The target is an extradiol ring-cleavage dioxygenase LigAB LigA subunit domain-containing protein from unclassified Candidatus Omnitrophota: MFQNLSDLFQLAQDENFKKFLSHPGVQTLMKDSEFQRAVREKNFIKLMANPEFADLLKDSEVRSALAGMQEKFKKNI

The starting design, our first lead, is a 92-residue minibinder: NRAERNLTIRIIKVSIRFLNPVRMMPGLSQEQLDDIEYIKGDYRDLLKRTESKETHSKKEMIEILKLLFIINLEVLILLFKIHQAMKAAANQ

The two are predicted to dock like this:
Amino acid sequence: MFQNLSDLFQLAQDENFKKFLSHPGVQTLMKDSEFQRAVREKNFIKLMANPEFADLLKDSEVRSALAGMQEKFKKNI
Amino acid sequence: NRAERNLTIRIIKVSIRFLNPVRMMPGLSQEQLDDIEYIKGDYRDLLKRTESKETHSKKEMIEILKLLFIINLEVLILLFKIHQAMKAAANQ
Repeated sequence: MFQNLSDLFQLAQDENFKKFLSHPGVQTLMKDSEFQRAVREKNFIKLMANPEFADLLKDSEVRSALAGMQEKFKKNI
Repeated sequence: NRAERNLTIRIIKVSIRFLNPVRMMPGLSQEQLDDIEYIKGDYRDLLKRTESKETHSKKEMIEILKLLFIINLEVLILLFKIHQAMKAAANQ
């Protein structure tokens, strides 16, 4: 519990997490109902066919932010 | 592969534990609380599937990892929605 709460506060204040959430392409995609539906339906093919999602995964700023978050997550495993 | 399976199980268990303090945040809507429980259910289902064998074929592990990736996207969408709701409340 204490460790999980500390991890939550670290993620909320993490510069890579804030950068990821503030990226315009991320904000557009996270608000998109078709993207949200594909995720909820676990439709991997539809997700990978989404050109906005594919473009986002190629974006150097997004990849850098995700890599930084993954590094912190590995430290908590 | 046994090593990939064991790592995947640890990741799923840590992810479920992460969602518990998120549920305790003040001001969550009922929809957000329902989403948390839905996502926890998805993680538990994948955990059961991953634990069902001591080893999985390469094809089976790929499918498990695809599902894990998508469930992680569900978490990111949830956190984004919570963040937007908190930001809107602060700006009132």

The site is largely helical and hydrophobic. Binder helix 3 lies across target residues including Phe17, Leu21, Met30, Val39 and Phe44. Helix 2 faces the target's Arg40 and Lys42, while helix 1 meets both ends of the target chain. All complexes here are computer models, and all outcomes are predictions rather than measurements.

Trial 1. Swap in D35T+L67E+I77F and predicted binding ends up far weaker, with no reliable bound arrangement. In the current lead, Asp35 pairs with target Arg40, Leu67 rests against target Lys42, and Ile77 nestles among target Met30, Phe35, Gln36 and Val39. A ring may crowd that pocket, though losing the salt bridge could also matter.

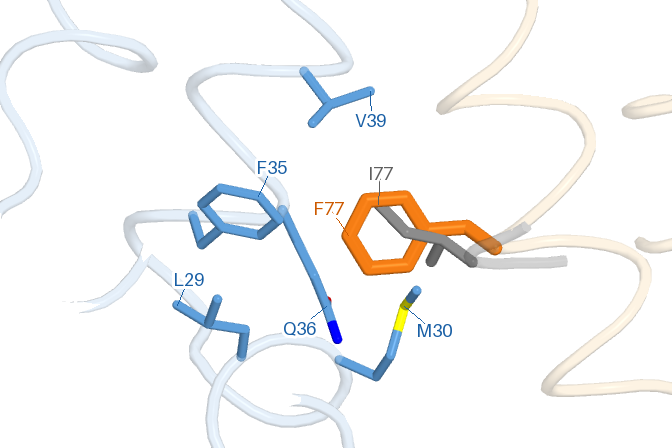
I77F, with the old side chain gray, the new one orange, and target residues including Met30, Phe35 and Val39 blue. Here and below, any dashes link polar atoms that lie close in one sampled model; the discussion ignores those that don't recur across predictions.

Trial 2. The P21D+Y38I+I77Y variant is expected to bind far less tightly than the current lead. It alters the binder's Pro21, beside target Asn4 and Leu5, and Tyr38, against target Arg40, while again putting a ring at position 77. Crowding is plausible, but the complex is too uncertain to show it.

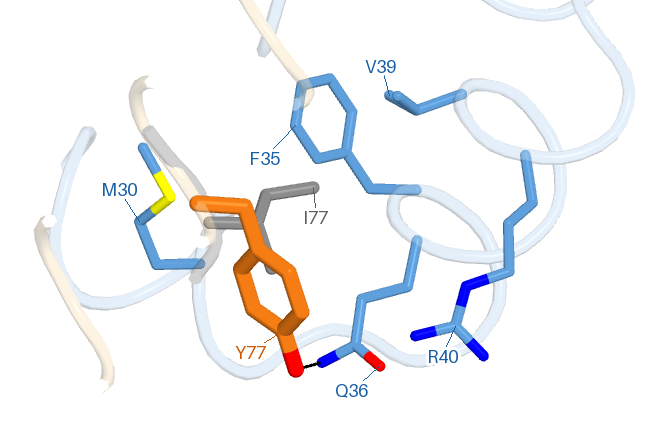
I77Y beside target Met30, Phe35, Gln36 and Val39.

Trial 3. In terms of predicted binding, L73Y is a large step backward. Binder Leu73 touches target Val39 in the middle of the hydrophobic face. No dependable complex emerges with tyrosine, whose larger ring and hydroxyl are probably hard to bury there.

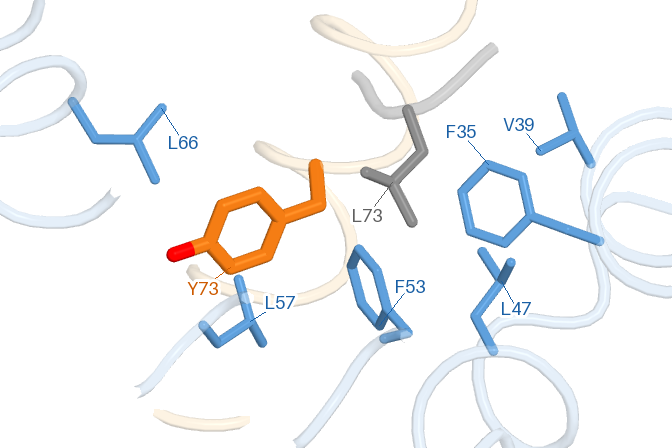
L73Y amid target Phe35, Val39, Leu47 and Phe53.

Trial 4. Swap in D42Q+I71W+L76V and the modeled binder ends up much weaker, its placement unresolved. Glutamine cannot keep binder Asp42's salt bridge to target Lys42, tryptophan adds bulk where Ile71 only grazes that lysine, and valine shortens the side chain reaching target Phe20. Any of these could be responsible.

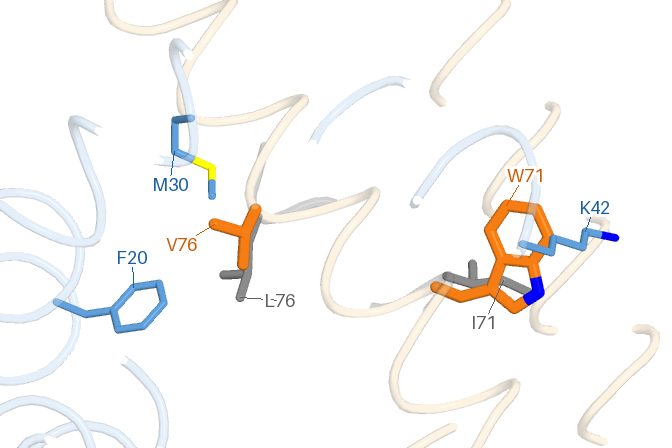
L76V and I71W with target Phe20, Met30 and Lys42.

Trial 5. The R17T+E74M+L76E variant is predicted to bind far less tightly, and its contacts cannot be trusted. In the current lead, Arg17 merely brushes target Asn4, whereas Glu74 forms salt bridges with target Arg40 and Lys42. The likely costs are removing that charge and adding one where binder Leu76 meets the nonpolar target Phe20.

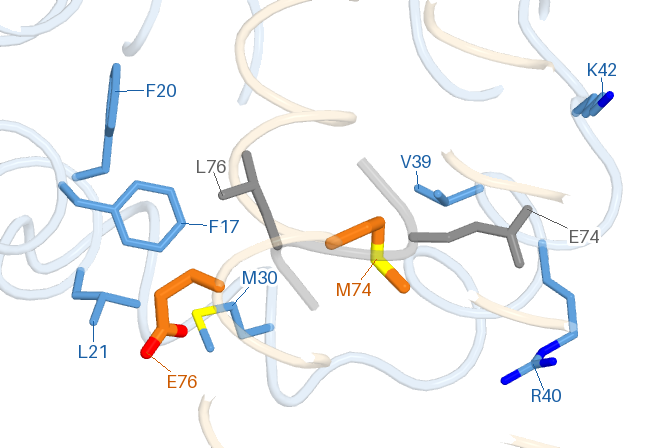
E74M and L76E with target Phe20, Val39, Arg40 and Lys42.

Trial 6. In terms of computed binding, V14A+L65K is an improvement over the current lead. Binder Val14 has no consistent partner, but Ala14 meets target Phe73 and Ile77, perhaps because a smaller side chain lets them approach. Binder Leu73 also gains target Phe53. Position 65 makes no lasting contact before or after, so its contribution is unclear. Both replacements are carried forward.

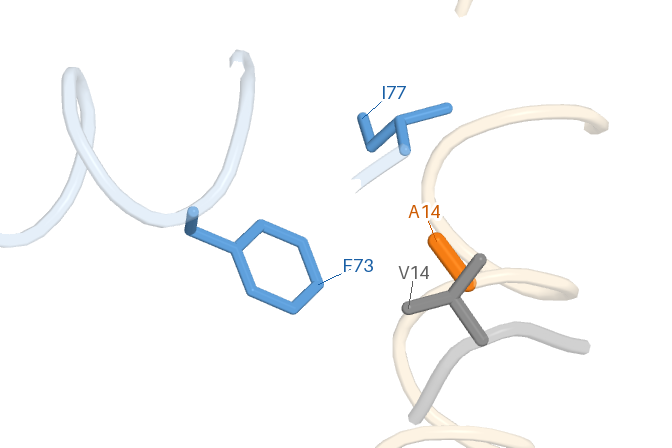
V14A beside target Phe73 and Ile77.

Trial 7. Swap in R44N+I77W and the prediction is a far weaker binder with no settled position on the target. Binder Arg44 has no regular contact to lose, so suspicion falls on tryptophan overfilling the pocket by target Met30 and Phe35. That fits the other aromatic replacements at 77, although none is tested alone.

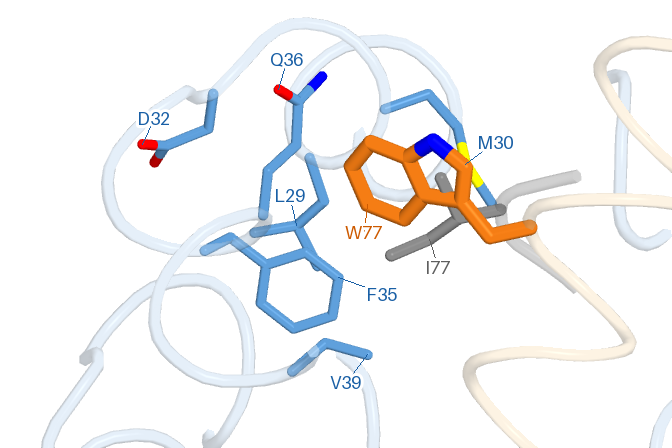
I77W among target Met30, Phe35, Gln36 and Val39.

Trial 8. As modeled, the I70V+F80S variant may well bind less tightly than the current lead. Binder Val70 keeps target Val39, Lys42 and Leu47 but loses Phe44. Binder Phe80 covers target Leu21, Gln27, Met30 and Lys31, whereas serine only skims Leu21 and Met30. Binder Phe69 also loses target Met48. A new contact between binder Met86 and target Phe9 apparently cannot offset the thinner packing.

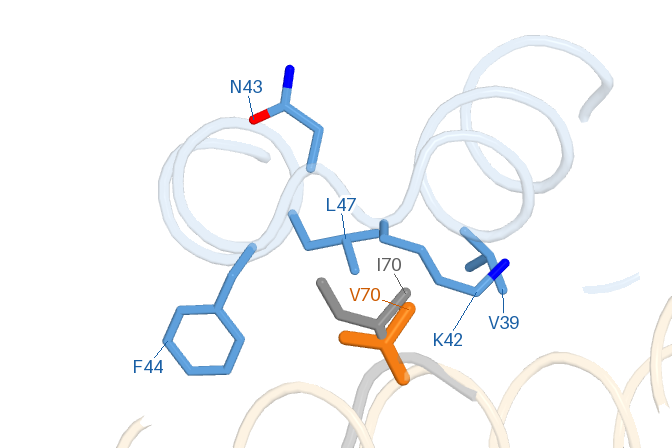
I70V with target Val39, Lys42, Phe44 and Leu47.

Trial 9. For predicted binding, L7F+P21R+H83N is a step forward. Binder Phe7 reaches target Ile77, where leucine has no stable contact. Arg21 keeps proline's contact with target Asn4 and adds a salt bridge to target Asp7, while Asn83, like histidine, touches target Leu21. Either new interaction could explain the gain, and this variant becomes the current lead.

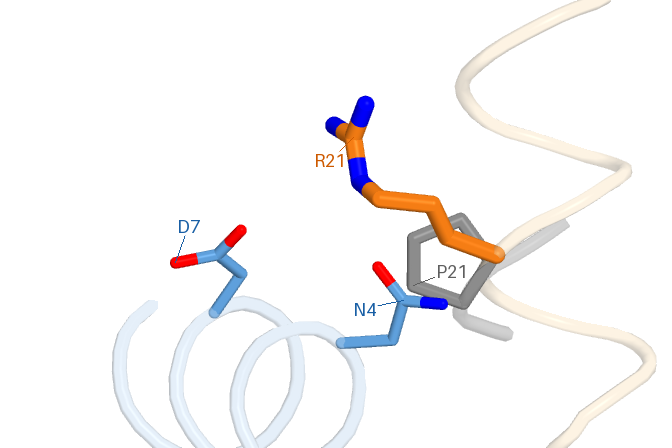
P21R beside target Asn4 and Asp7.

Trial 10. Swap in Y38F and the design is expected to bind much like the current lead. Either ring lies against target Arg40, suggesting that the hydroxyl adds little. The binder keeps Tyr38.

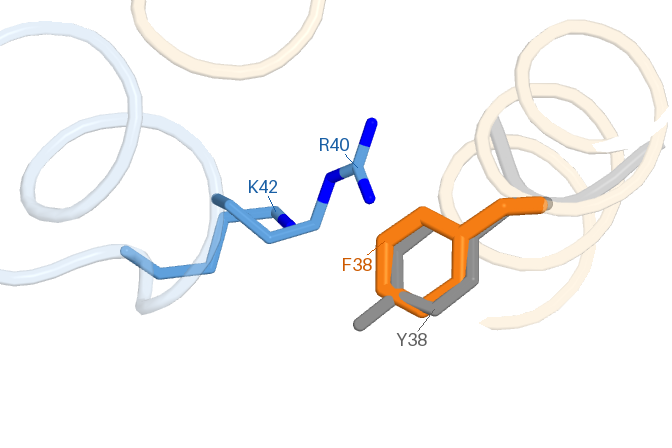
Y38F near target Arg40 and Lys42.

Trial 11. Taken alone, E54K is predicted to leave binding about as tight as before. Neither side chain engages the target from this binder loop, which probably explains why reversing the charge matters so little. Glu54 stays.

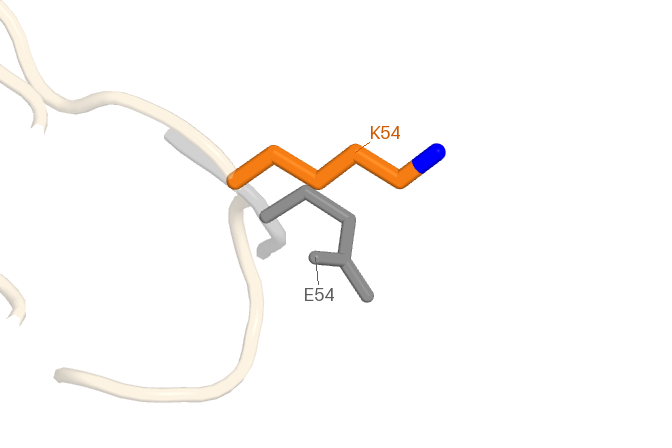
E54K, with no target residue near enough to draw.

Trial 12. In terms of modeled binding, N83F improves on the current lead. Where asparagine touches target Leu21, phenylalanine spreads across target Leu8, Leu11, Ala12 and Phe17. Elsewhere, binder Phe69 picks up target Phe44, and binder Phe18 lets go of target Leu11. This single replacement earns the credit, probably by burying more hydrophobic surface, and is kept.

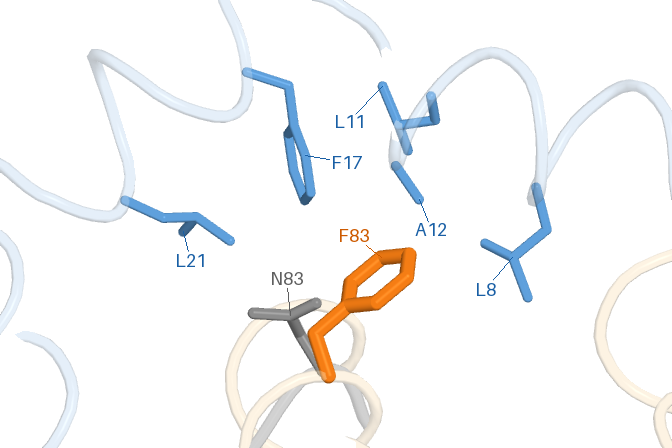
N83F with target Leu8, Leu11, Ala12, Phe17 and Leu21.

Trial 13. Swap in R10Y+F83H and computed binding ends up far weaker. Binder Tyr10 hardly reaches target Lys74 and Ile77, much as arginine only grazes the latter. His83 withdraws from the hydrophobic patch to target Leu21. That retreat seems the likelier cause, despite added contacts from binder Phe18 to target Leu11 and Phe73, and from binder Arg21 to target Asn4.

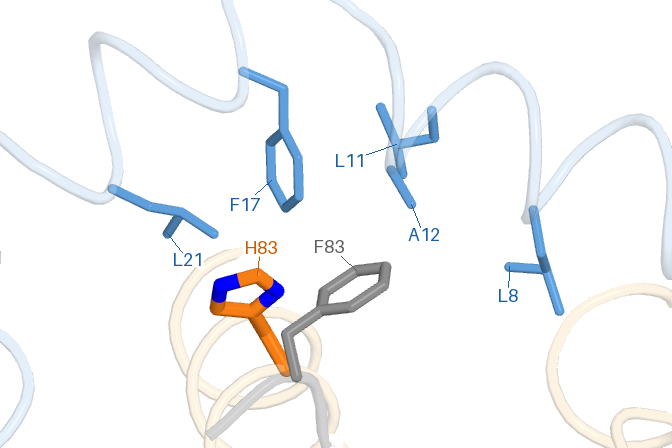
F83H with target Leu8, Leu11, Ala12, Phe17 and Leu21.

Trial 14. The I11A+R21D+Q84E variant may well bind less tightly, according to the prediction. Binder Asp21 rests on target Leu5, giving up arginine's salt bridge to target Asp7, which it might repel. Positions 11 and 84 make only glancing contacts before and after. Binder Phe7, Phe18 and Leu67 gain packing, evidently too little to compensate.

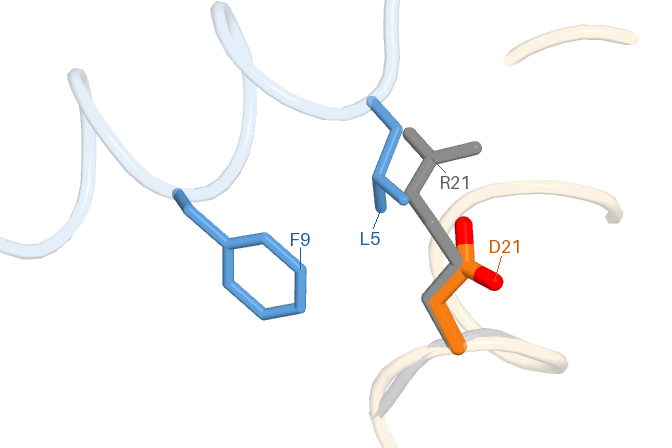
R21D near target Leu5 and Phe9, with the old binder overlaid on the new pose.

Trial 15. In terms of predicted binding, R10F+R21V is an improvement. Binder Phe10 settles against target Ile77, which arginine only brushes. Val21 trades the salt bridge for packing with target Phe2, Gln3 and Asn4, so that bridge appears dispensable. Binder Arg17 gains target Met1 and binder Phe18 gains target Phe2 and Leu8, while binder Phe69 loses target Phe44. Closer packing at the target's ends may explain the result, and both replacements join the current lead.

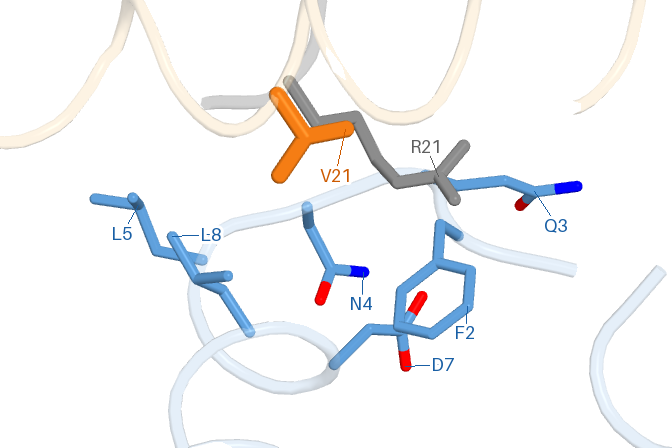
R21V beside target Phe2, Gln3, Asn4 and Asp7.

Trial 16. Swap in Y38A+E74P and expected binding ends up much weaker, with no credible complex. Alanine removes the ring lying against target Arg40. Proline removes the charge paired with target Arg40 and Lys42 and, lacking a backbone amide hydrogen, may also distort binder helix 3.

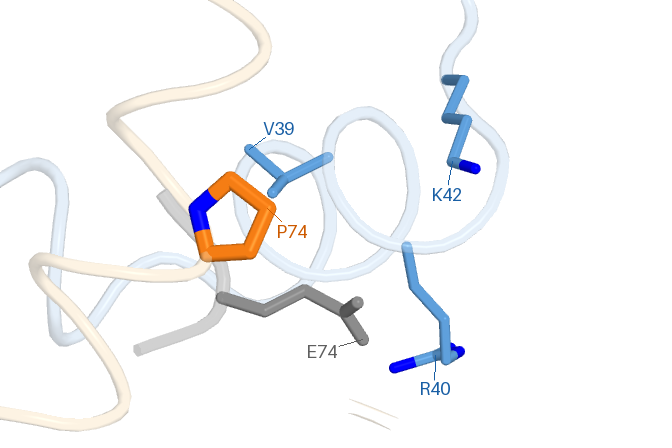
E74P with target Val39, Arg40 and Lys42.

Trial 17. The I70D+K81E variant is predicted to bind far less tightly than the current lead and cannot be placed with confidence. Binder Ile70 sits among target Val39, Lys42, Phe44 and Leu47, where burying aspartate's charge would probably be costly. Replacing binder Lys81 may also break its hydrogen bond to target Gln36.

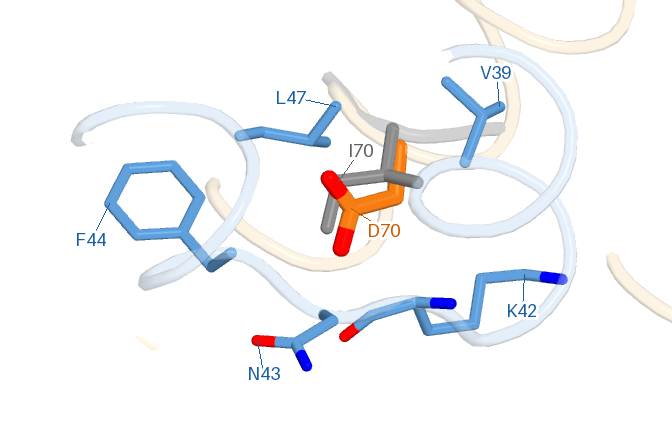
I70D near target Val39, Phe44 and Leu47, with the variant overlaid on the earlier design's pose.

The best design overall comes from trial 15. It carries L7F+R10F+V14A+P21V+L65K+H83F relative to the start and is predicted to bind far better, through a confidently modeled interface.

Its sequence is: NRAERNFTIFIIKASIRFLNVVRMMPGLSQEQLDDIEYIKGDYRDLLKRTESKETHSKKEMIEIKKLLFIINLEVLILLFKIFQAMKAAANQ

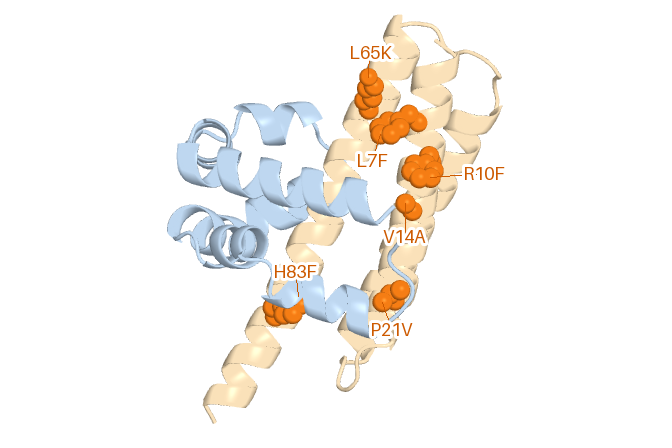
The final complex, with the target pale blue, the binder pale orange and side chains that differ from the start as orange spheres.

The predictions favor a hydrophobic face on binder helix 3, with aliphatic Ile70, Leu73 and Ile77 around target Val39, Leu76 against target Phe20, and aromatic Phe80 and Phe83 near target Leu21. Alongside it, they favor keeping the binder's acidic Asp35, Asp42 and Glu74 opposite target Arg40 and Lys42, with either tyrosine or phenylalanine at 38. On helix 1, they lean toward nonpolar side chains facing the target's ends: phenylalanine at 10, a small alanine at 14 and valine at 21.

The preferences at binder positions 73 and 83 are the clearest, since single replacements support them, while most others are inferred from combinations. With that caution, the predictions argue against rings at 73 or 77, acids at 21, 70 or 76, smaller side chains at 70 or 80, and proline at 74.